# Mutating a minibinder against a STAS-like domain protein

The target is a STAS-like domain-containing protein from Alphaproteobacteria.

Target sequence: MNTVVFSIAKDFSPHPGPRYAKQGANSGESLRQHLMKILRDHPTKLLIDLDGTKGIGSSFLDEAFGGLVRSEHMSKNDLLNCFEFRSTLDPSYIVEIIDSINRAEPAATH

Starting binder sequence: SKEIEEEFRNLAKRQGEKVQKFIEAYKKGDLAKMKDVLDDIEKLAEFAKRLFDSLSEEDKKDAKKYFKIIKKIYEKAKKIYEEAAKNQ

Co-folded model of the target and the binder:
């Protein structure tokens, strides 16, 4: 399986926005949905490059990646096998993402 | 000064290299390796804090961005390790 680079700044937006799409443009929810479409259309490993934005909020990262567990119901093992992360200018984003994934639980089904 | 900013930028870069090793261990569920890397992350954060506290207020302005990154990495890595260790 080939690894495809996905640059948040170049392939999504240099201005990551709020947690939810209803709050504004370029939301973590929107990125999550975009990533899910990529994975469904082309099963691949994604290297997420976080460099080059004007800054990324914790709620954005939590919704984009923690939301893969909560809302998209990916197992944590599958998520960690599908995604790798690169953030050379601010490596703290990587640990934020992993913290969000680590703490995420699937949303209650009803 | 530029020299202080560059020094802290390099410390943040070294911390980032440790993050990659920490995440690799996390993916493998290797708690012992996670702890080894966390100890290295902690030592670097402690060194950075001693250096930062010794700076003039003007030099602190130049270092602050990178010092925050160094600290945040330690805080989050520690949290990740503690949660993983609880779930063993």
């Amino acid at each position: 399986m080939n690894t495809v680079v996905f640059s948040i700044a170049k392939d999504f937006s240099p201005h990551p926005g709020p947690r939810y799409a209803k709050q504004g443009a370029n939301s973590g929810e929107s990125l999550r949905q975009h990533l899910m479409k990529i994975l469904r259309d082309h099963p691949t490993k994604l290297l997420i490059d976080l460099d080059g934005t004007k800054g990324i909020g914790s709620s954005f990262l939590d919704e984009a990646f923690g939301g893969l567990v909560r809302s998209e119901h990916m197992s944590k093992n599958d998520l960690l096998n599908c995604f790798e992360f690169r953030s050379t200018l601010d490596p703290s984003y990587i640990v934020e993402i992993i913290d969000s994934i680590n703490r995420a639980e699937p949303a209650a089904t009803h | 000064s530029k020299e202080i900013e560059e020094e802290f930028r390099n410390l943040a870069k070294r911390q980032g290299e440790k993050v990659q090793k920490f995440i690799e261990a996390y993916k493998k569920g290797d708690l012992a390796k996670m702890k080894d890397v966390l100890d290295d992350i902690e030592k670097l954060a402690e060194f950075a804090k001693r250096l930062f506290d010794s700076l003039s207020e003007e030099d602190k302005k130049d270092a602050k961005k990178y010092f925050k990154i160094i600290k945040k990495i330690y805080e989050k890595a520690k949290k990740i390790y503690e949660e993983a260790a609880k779930n063993q």

Every structure and every effect on binding described here is a computational prediction, not a measurement.

## 1. Mutant I69S

The starting binder is the first template, the design against which a mutant is compared. Its Ile69, in helix 3, rests against Asp90 in a target loop. According to the structural model, I69S greatly decreases binding, so the template is unchanged. Serine forms a hydrogen bond to Asp90, but that probably repays little of the lost packing, since an exposed aspartate can bond just as well to water.

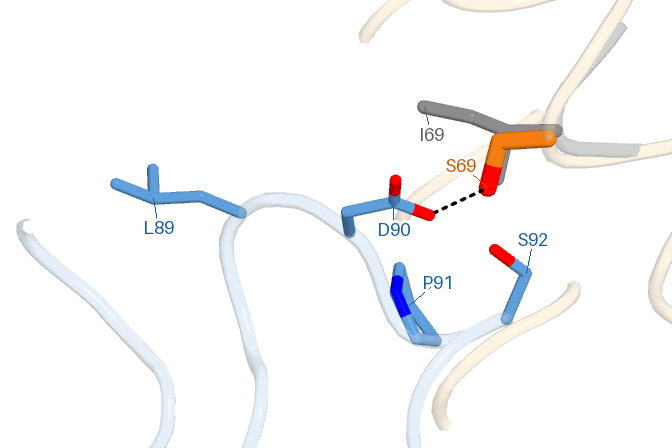
I69S near target Leu89, Asp90, Pro91 and Ser92, with the old side chain in gray, the new one in orange and target residues in blue. Only one of the repeated predictions is pictured each time, with dashes for its possible hydrogen bonds; the text follows the consensus of the predictions, so the two can differ.

## 2. Mutant K76V

Binder Lys76, also in helix 3, lies against Val95 and Asp99 of a target helix and forms a salt bridge with Asp99. Computationally, the binder carrying K76V compares favorably with the template and takes its place. Valine touches both residues without the salt bridge. A compact hydrocarbon side chain probably covers Val95 with less loss of flexibility than a long lysine, and the neighboring binder Lys79 already offers Asp99 a positive partner.

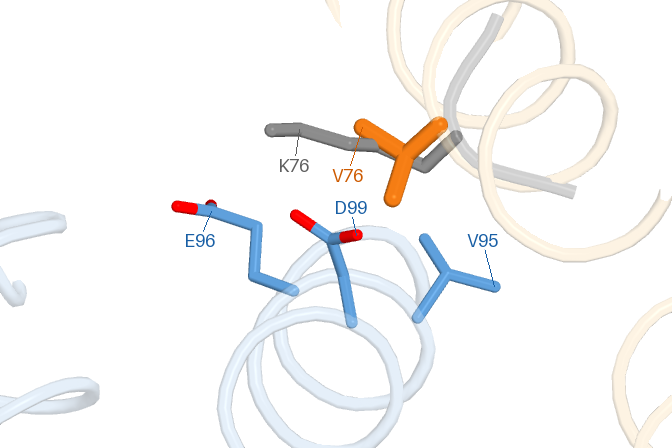
K76V beside target Val95, Glu96 and Asp99.

## 3. Mutant V19I

Val19, in binder helix 1, sits against the target's Ile94 and Val95. With V19I, predicted binding worsens, and valine stays. Isoleucine keeps the contact with Val95 but loses the one with Ile94. That a larger residue touches less suggests a snug site, where one extra carbon disturbs the fit.

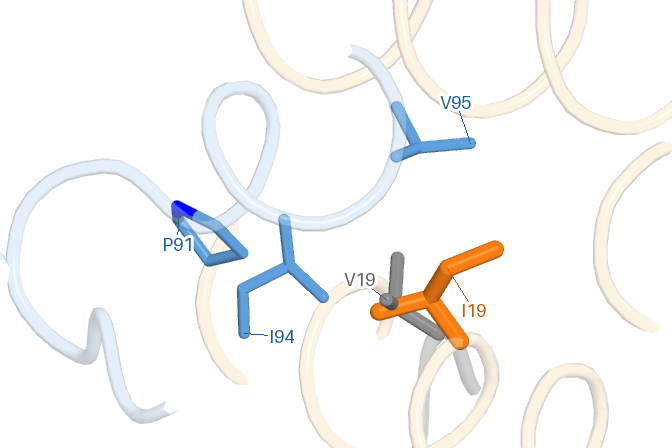
V19I with target Pro91, Ile94 and Val95.

## 4. Mutant G16P

Gly16, in binder helix 1, only grazes target Pro91. What G16P does to modelled binding is weaken it sharply, and the mutation is dropped. Proline contacts target Thr88 and Pro91, while binder Val19 now reaches Pro91 and binder Ile23 reaches Ile94. These gains do not explain the result. A likelier cause is the backbone: proline lacks the amide hydrogen needed to continue a helix and tends to kink it.

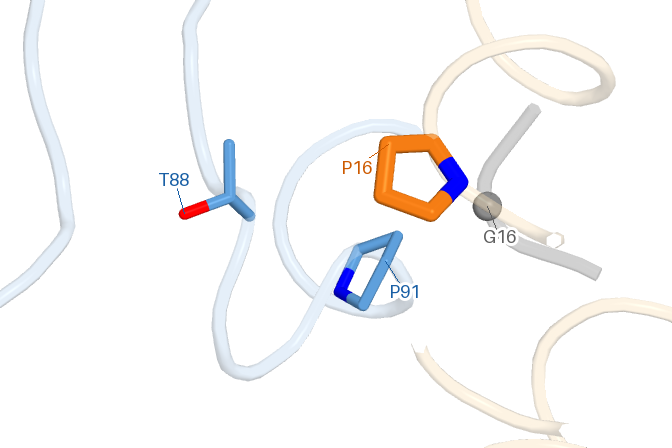
G16P next to target Thr88 and Pro91.

## 5. Mutant K72S

Lys72, in binder helix 3, lies along the target's Ser92 and Glu96 and forms a salt bridge with Glu96. After K72S, the binder is expected to show a large loss in affinity, so the template keeps lysine. Serine makes no lasting contact with the target. It appears too short to bridge the gap, although the mutation removes length and charge together and cannot tell us which matters more.

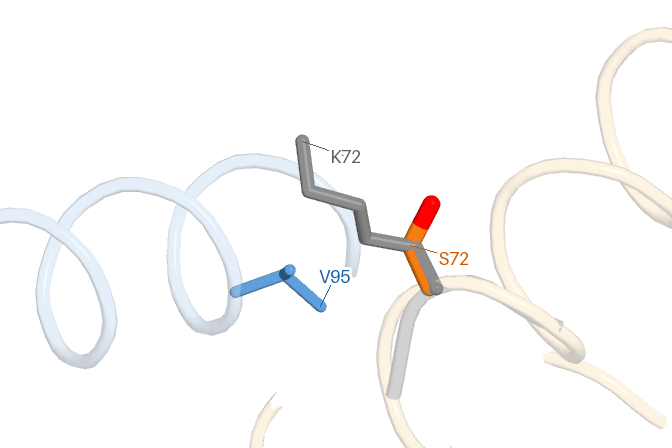
K72S near target Val95, with the old binder laid onto the new pose.

## 6. Mutant V19L

V19L returns to the binder valine that meets target Ile94 and Val95. According to the structural model, it decreases binding severely and is discarded. Leucine still touches both residues, but over in helix 3, binder Lys79 no longer rests against Asp99. The extra bulk may shift how the binder sits. Both larger replacements fare worse than valine, which suggests that hydrophobicity is not enough here without the proper size.

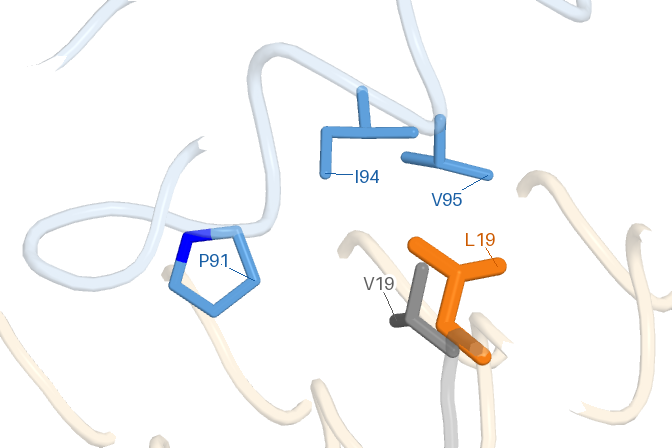
V19L with target Pro91, Ile94 and Val95.

## 7. Mutant I23T

Ile23, in binder helix 1, makes a nonpolar contact with Ile98 on the target helix. Computationally, the binder carrying I23T compares unfavorably with the template, which stands. Threonine still reaches Ile98, so the difference probably lies in the quality of the contact. It offers less hydrocarbon surface and brings a hydroxyl near a side chain that cannot hydrogen bond.

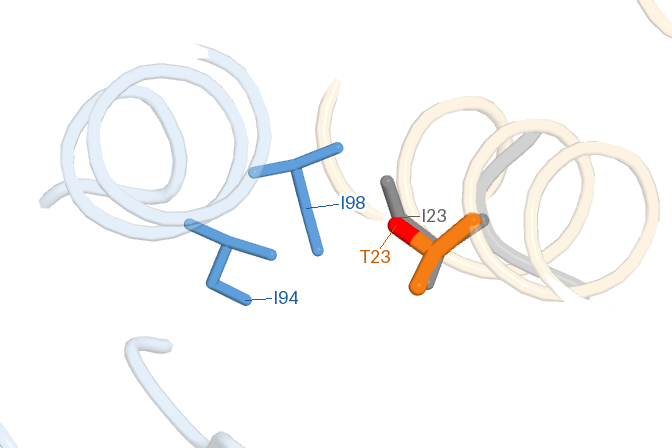
I23T beside target Ile94 and Ile98.

## 8. Mutant I80Y

Ile80, in binder helix 3, nestles among the target's Val95, Ile98 and Asp99. For I80Y, predicted binding worsens drastically, and isoleucine is retained. The mutant cannot be placed reliably on the target, so its contacts are unknown. Plausibly, a long, rigid aromatic ring does not fit a space that isoleucine already fills.

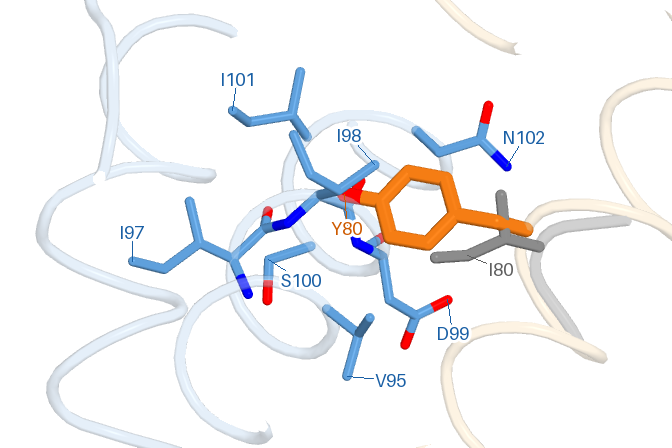
I80Y laid onto the earlier design's pose, near target Val95, Ile98, Asp99 and Asn102.

## 9. Mutant I23L

I23L revisits the binder isoleucine facing target Ile98. What it does to modelled binding is leave it essentially as is, and without a gain it is not adopted. Leucine keeps the Ile98 contact. Relative to the template, binder Gln20 and Lys27 pick up hydrogen bonds to the backbone of target Phe85 and Phe83, respectively, with no net benefit. Together with the threonine result, this suggests that position 23 needs a sizable nonpolar side chain but tolerates different branching.

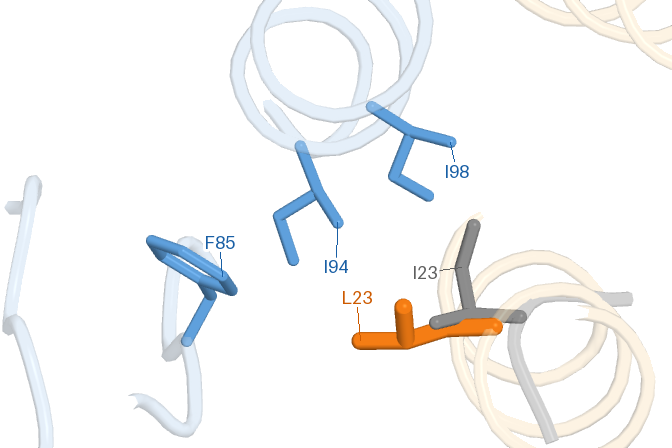
I23L with target Phe85, Ile94 and Ile98.

## 10. Mutant A12I

Ala12, in binder helix 1, makes only glancing contact with Pro91, at the start of the target helix. After A12I, the binder is expected to show a gain in affinity, and this mutant, which also carries K76V, becomes the template. Isoleucine settles against Pro91, probably burying ring surface that alanine leaves uncovered. The hydrogen bond from binder Gln20 to the backbone of target Phe85, seen in the starting design, also returns. It appeared with I23L too, without benefit, so the new packing is the likelier explanation.

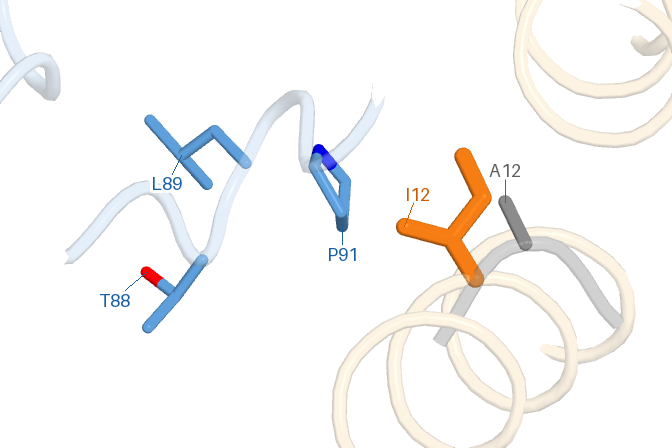
A12I near target Thr88, Leu89 and Pro91.

## 11. Mutant I69S

I69S is now made in the K76V/A12I template, where binder Ile69 still leans on target Asp90. According to the structural model, it decreases binding, and isoleucine stays. Serine again hydrogen bonds to Asp90. The penalty is clear, though smaller than in the starting binder, perhaps because the improved contacts elsewhere cushion the lost packing.

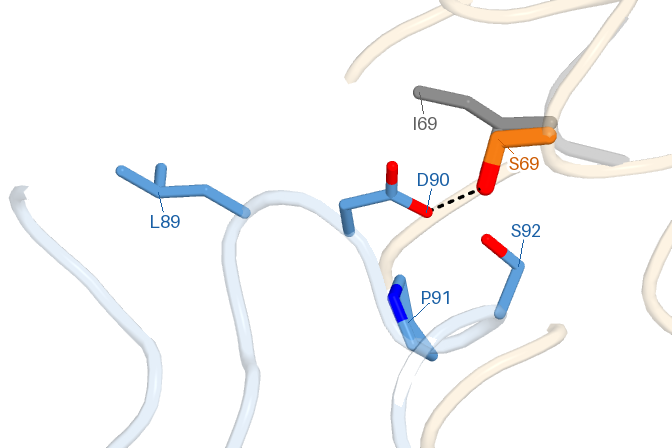
I69S in the K76V/A12I template, near target Leu89, Asp90, Pro91 and Ser92.

## 12. Mutant I69K

I69K replaces the same binder isoleucine, beside target Asp90, with a positively charged residue. Computationally, this binder compares unfavorably with the template and is set aside. Lysine both touches Asp90 and forms a salt bridge with it, so the contacts alone do not account for the loss. An exposed ion pair may simply be worth less than isoleucine's compact fit against the loop.

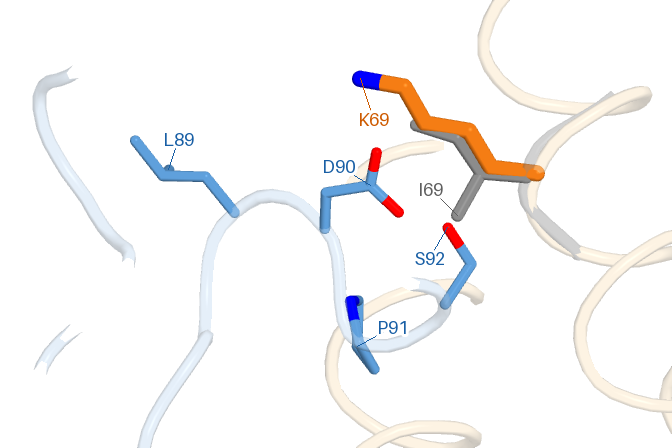
I69K near target Leu89, Asp90, Pro91 and Ser92.

## 13. Mutant K72R

K72R alters the binder lysine that lies across target Ser92 and pairs with Glu96. Predicted binding holds, and the template is kept. Arginine preserves the Ser92 contact and the salt bridge. It no longer lies closely against Glu96, but binder Val76 now does. With lysine and arginine comparable and serine far behind, this position seems to need a long, positive side chain.

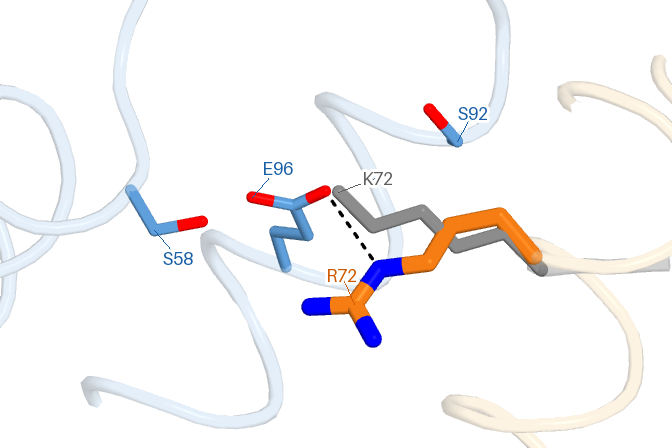
K72R with target Ser58, Ser92 and Glu96.

## 14. Mutant Q15V

Gln15, in binder helix 1, has no persistent contact with the target. What Q15V does to modelled binding is leave it about the same, so glutamine remains. Valine makes no stable contact either. Added hydrophobicity presumably gains nothing without a target surface to cover.

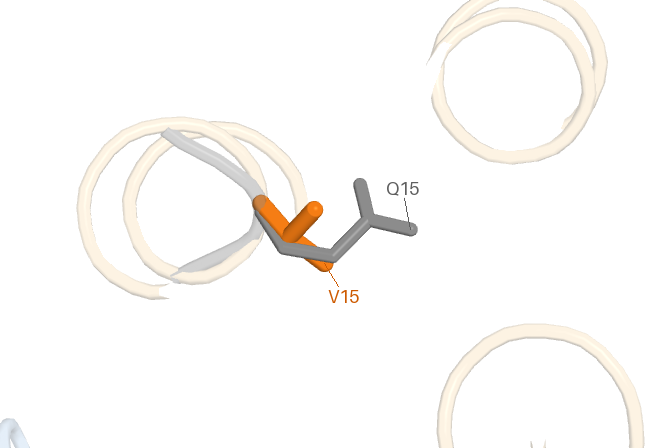
Q15V, with no target residue close enough to be drawn.

## 15. Mutant K64R

Lys64, in binder helix 3, also lies clear of the target. After K64R, the binder is expected to show roughly equal affinity, and the mutation is not carried forward. Arginine keeps the charge and likewise finds no regular partner on the target, which probably explains why so little changes.

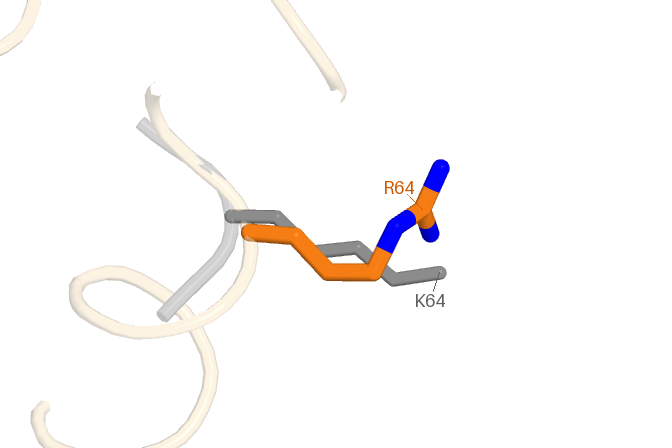
K64R, with no target residue near enough to be shown.

## 16. Mutant I69F

I69F puts an aromatic ring in place of binder Ile69, the residue against target Asp90. According to the structural model, it greatly decreases binding, and the template stands. No trustworthy arrangement of the complex emerges, so any explanation is tentative, but the ring may be too bulky beside the loop. Small polar, long charged and aromatic residues all fall short here, pointing to a preference for isoleucine's size and shape.

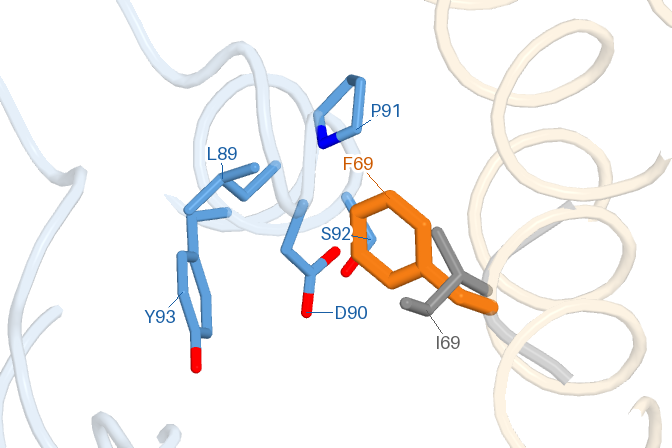
I69F laid onto the earlier design's pose, near target Leu89, Asp90, Pro91, Ser92 and Tyr93.

## 17. Mutant Y26F

Tyr26, in binder helix 1, contacts the target's Leu80, Ile98 and Asn102 and hydrogen bonds to Asn102. Computationally, the binder carrying Y26F binds comparably to the template, so tyrosine is kept. Phenylalanine gives up the hydrogen bond and the Leu80 contact but still meets Ile98 and Asn102. The hydroxyl therefore seems to contribute little.

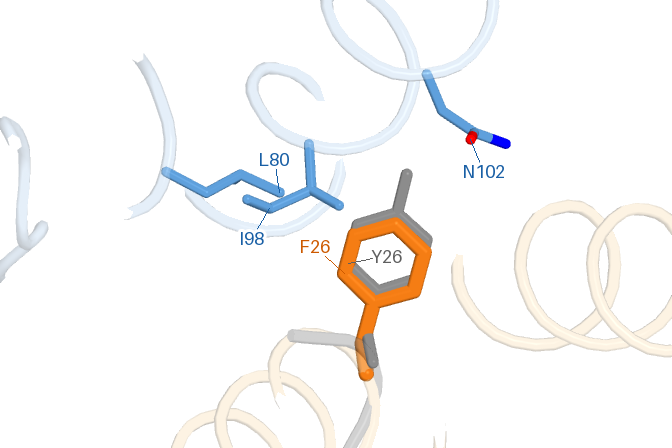
Y26F with target Leu80, Ile98 and Asn102.

## The resulting design

The best design overall is K76V/A12I. It is predicted to bind better than the starting binder, and its interface is modelled with confidence.

Final binder sequence: SKEIEEEFRNLIKRQGEKVQKFIEAYKKGDLAKMKDVLDDIEKLAEFAKRLFDSLSEEDKKDAKKYFKIIKKIYEVAKKIYEEAAKNQ

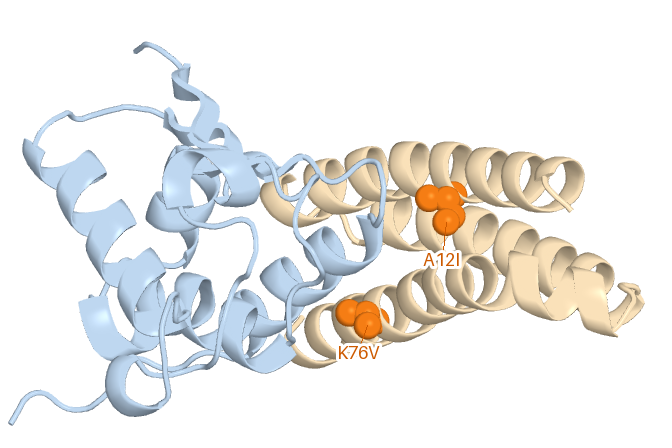
The whole final complex, with the target in pale blue, the binder in pale orange and the side chains changed by K76V/A12I as orange spheres.

## What this target wants from a binder

The predictions favor closely fitted aliphatic side chains, presented by binder helices 1 and 3, along the target helix bearing Pro91, Ile94, Val95 and Ile98. On the binder, that means isoleucine at 12, valine at 19, isoleucine or leucine at 23, valine at 76 and isoleucine at 80. Isoleucine is also preferred at 69, even though it faces the target's charged Asp90.

Binder position 72 favors lysine or arginine reaching target Glu96, and either tyrosine or phenylalanine serves at 26. Binder Gln20, Lys27, Ile73 and Lys79 also make contacts, but are never mutated, so their importance is untested. Changes at 15 and 64, away from the target, make little difference.

The predictions argue against enlarging binder Val19, placing aromatic rings at 69 or 80, putting proline into the helix at 16, and using small polar residues at 23, 69 or 72. They also caution against trading a good nonpolar fit for a hydrogen bond or salt bridge: at both 69 and 76, the aliphatic residue comes out ahead.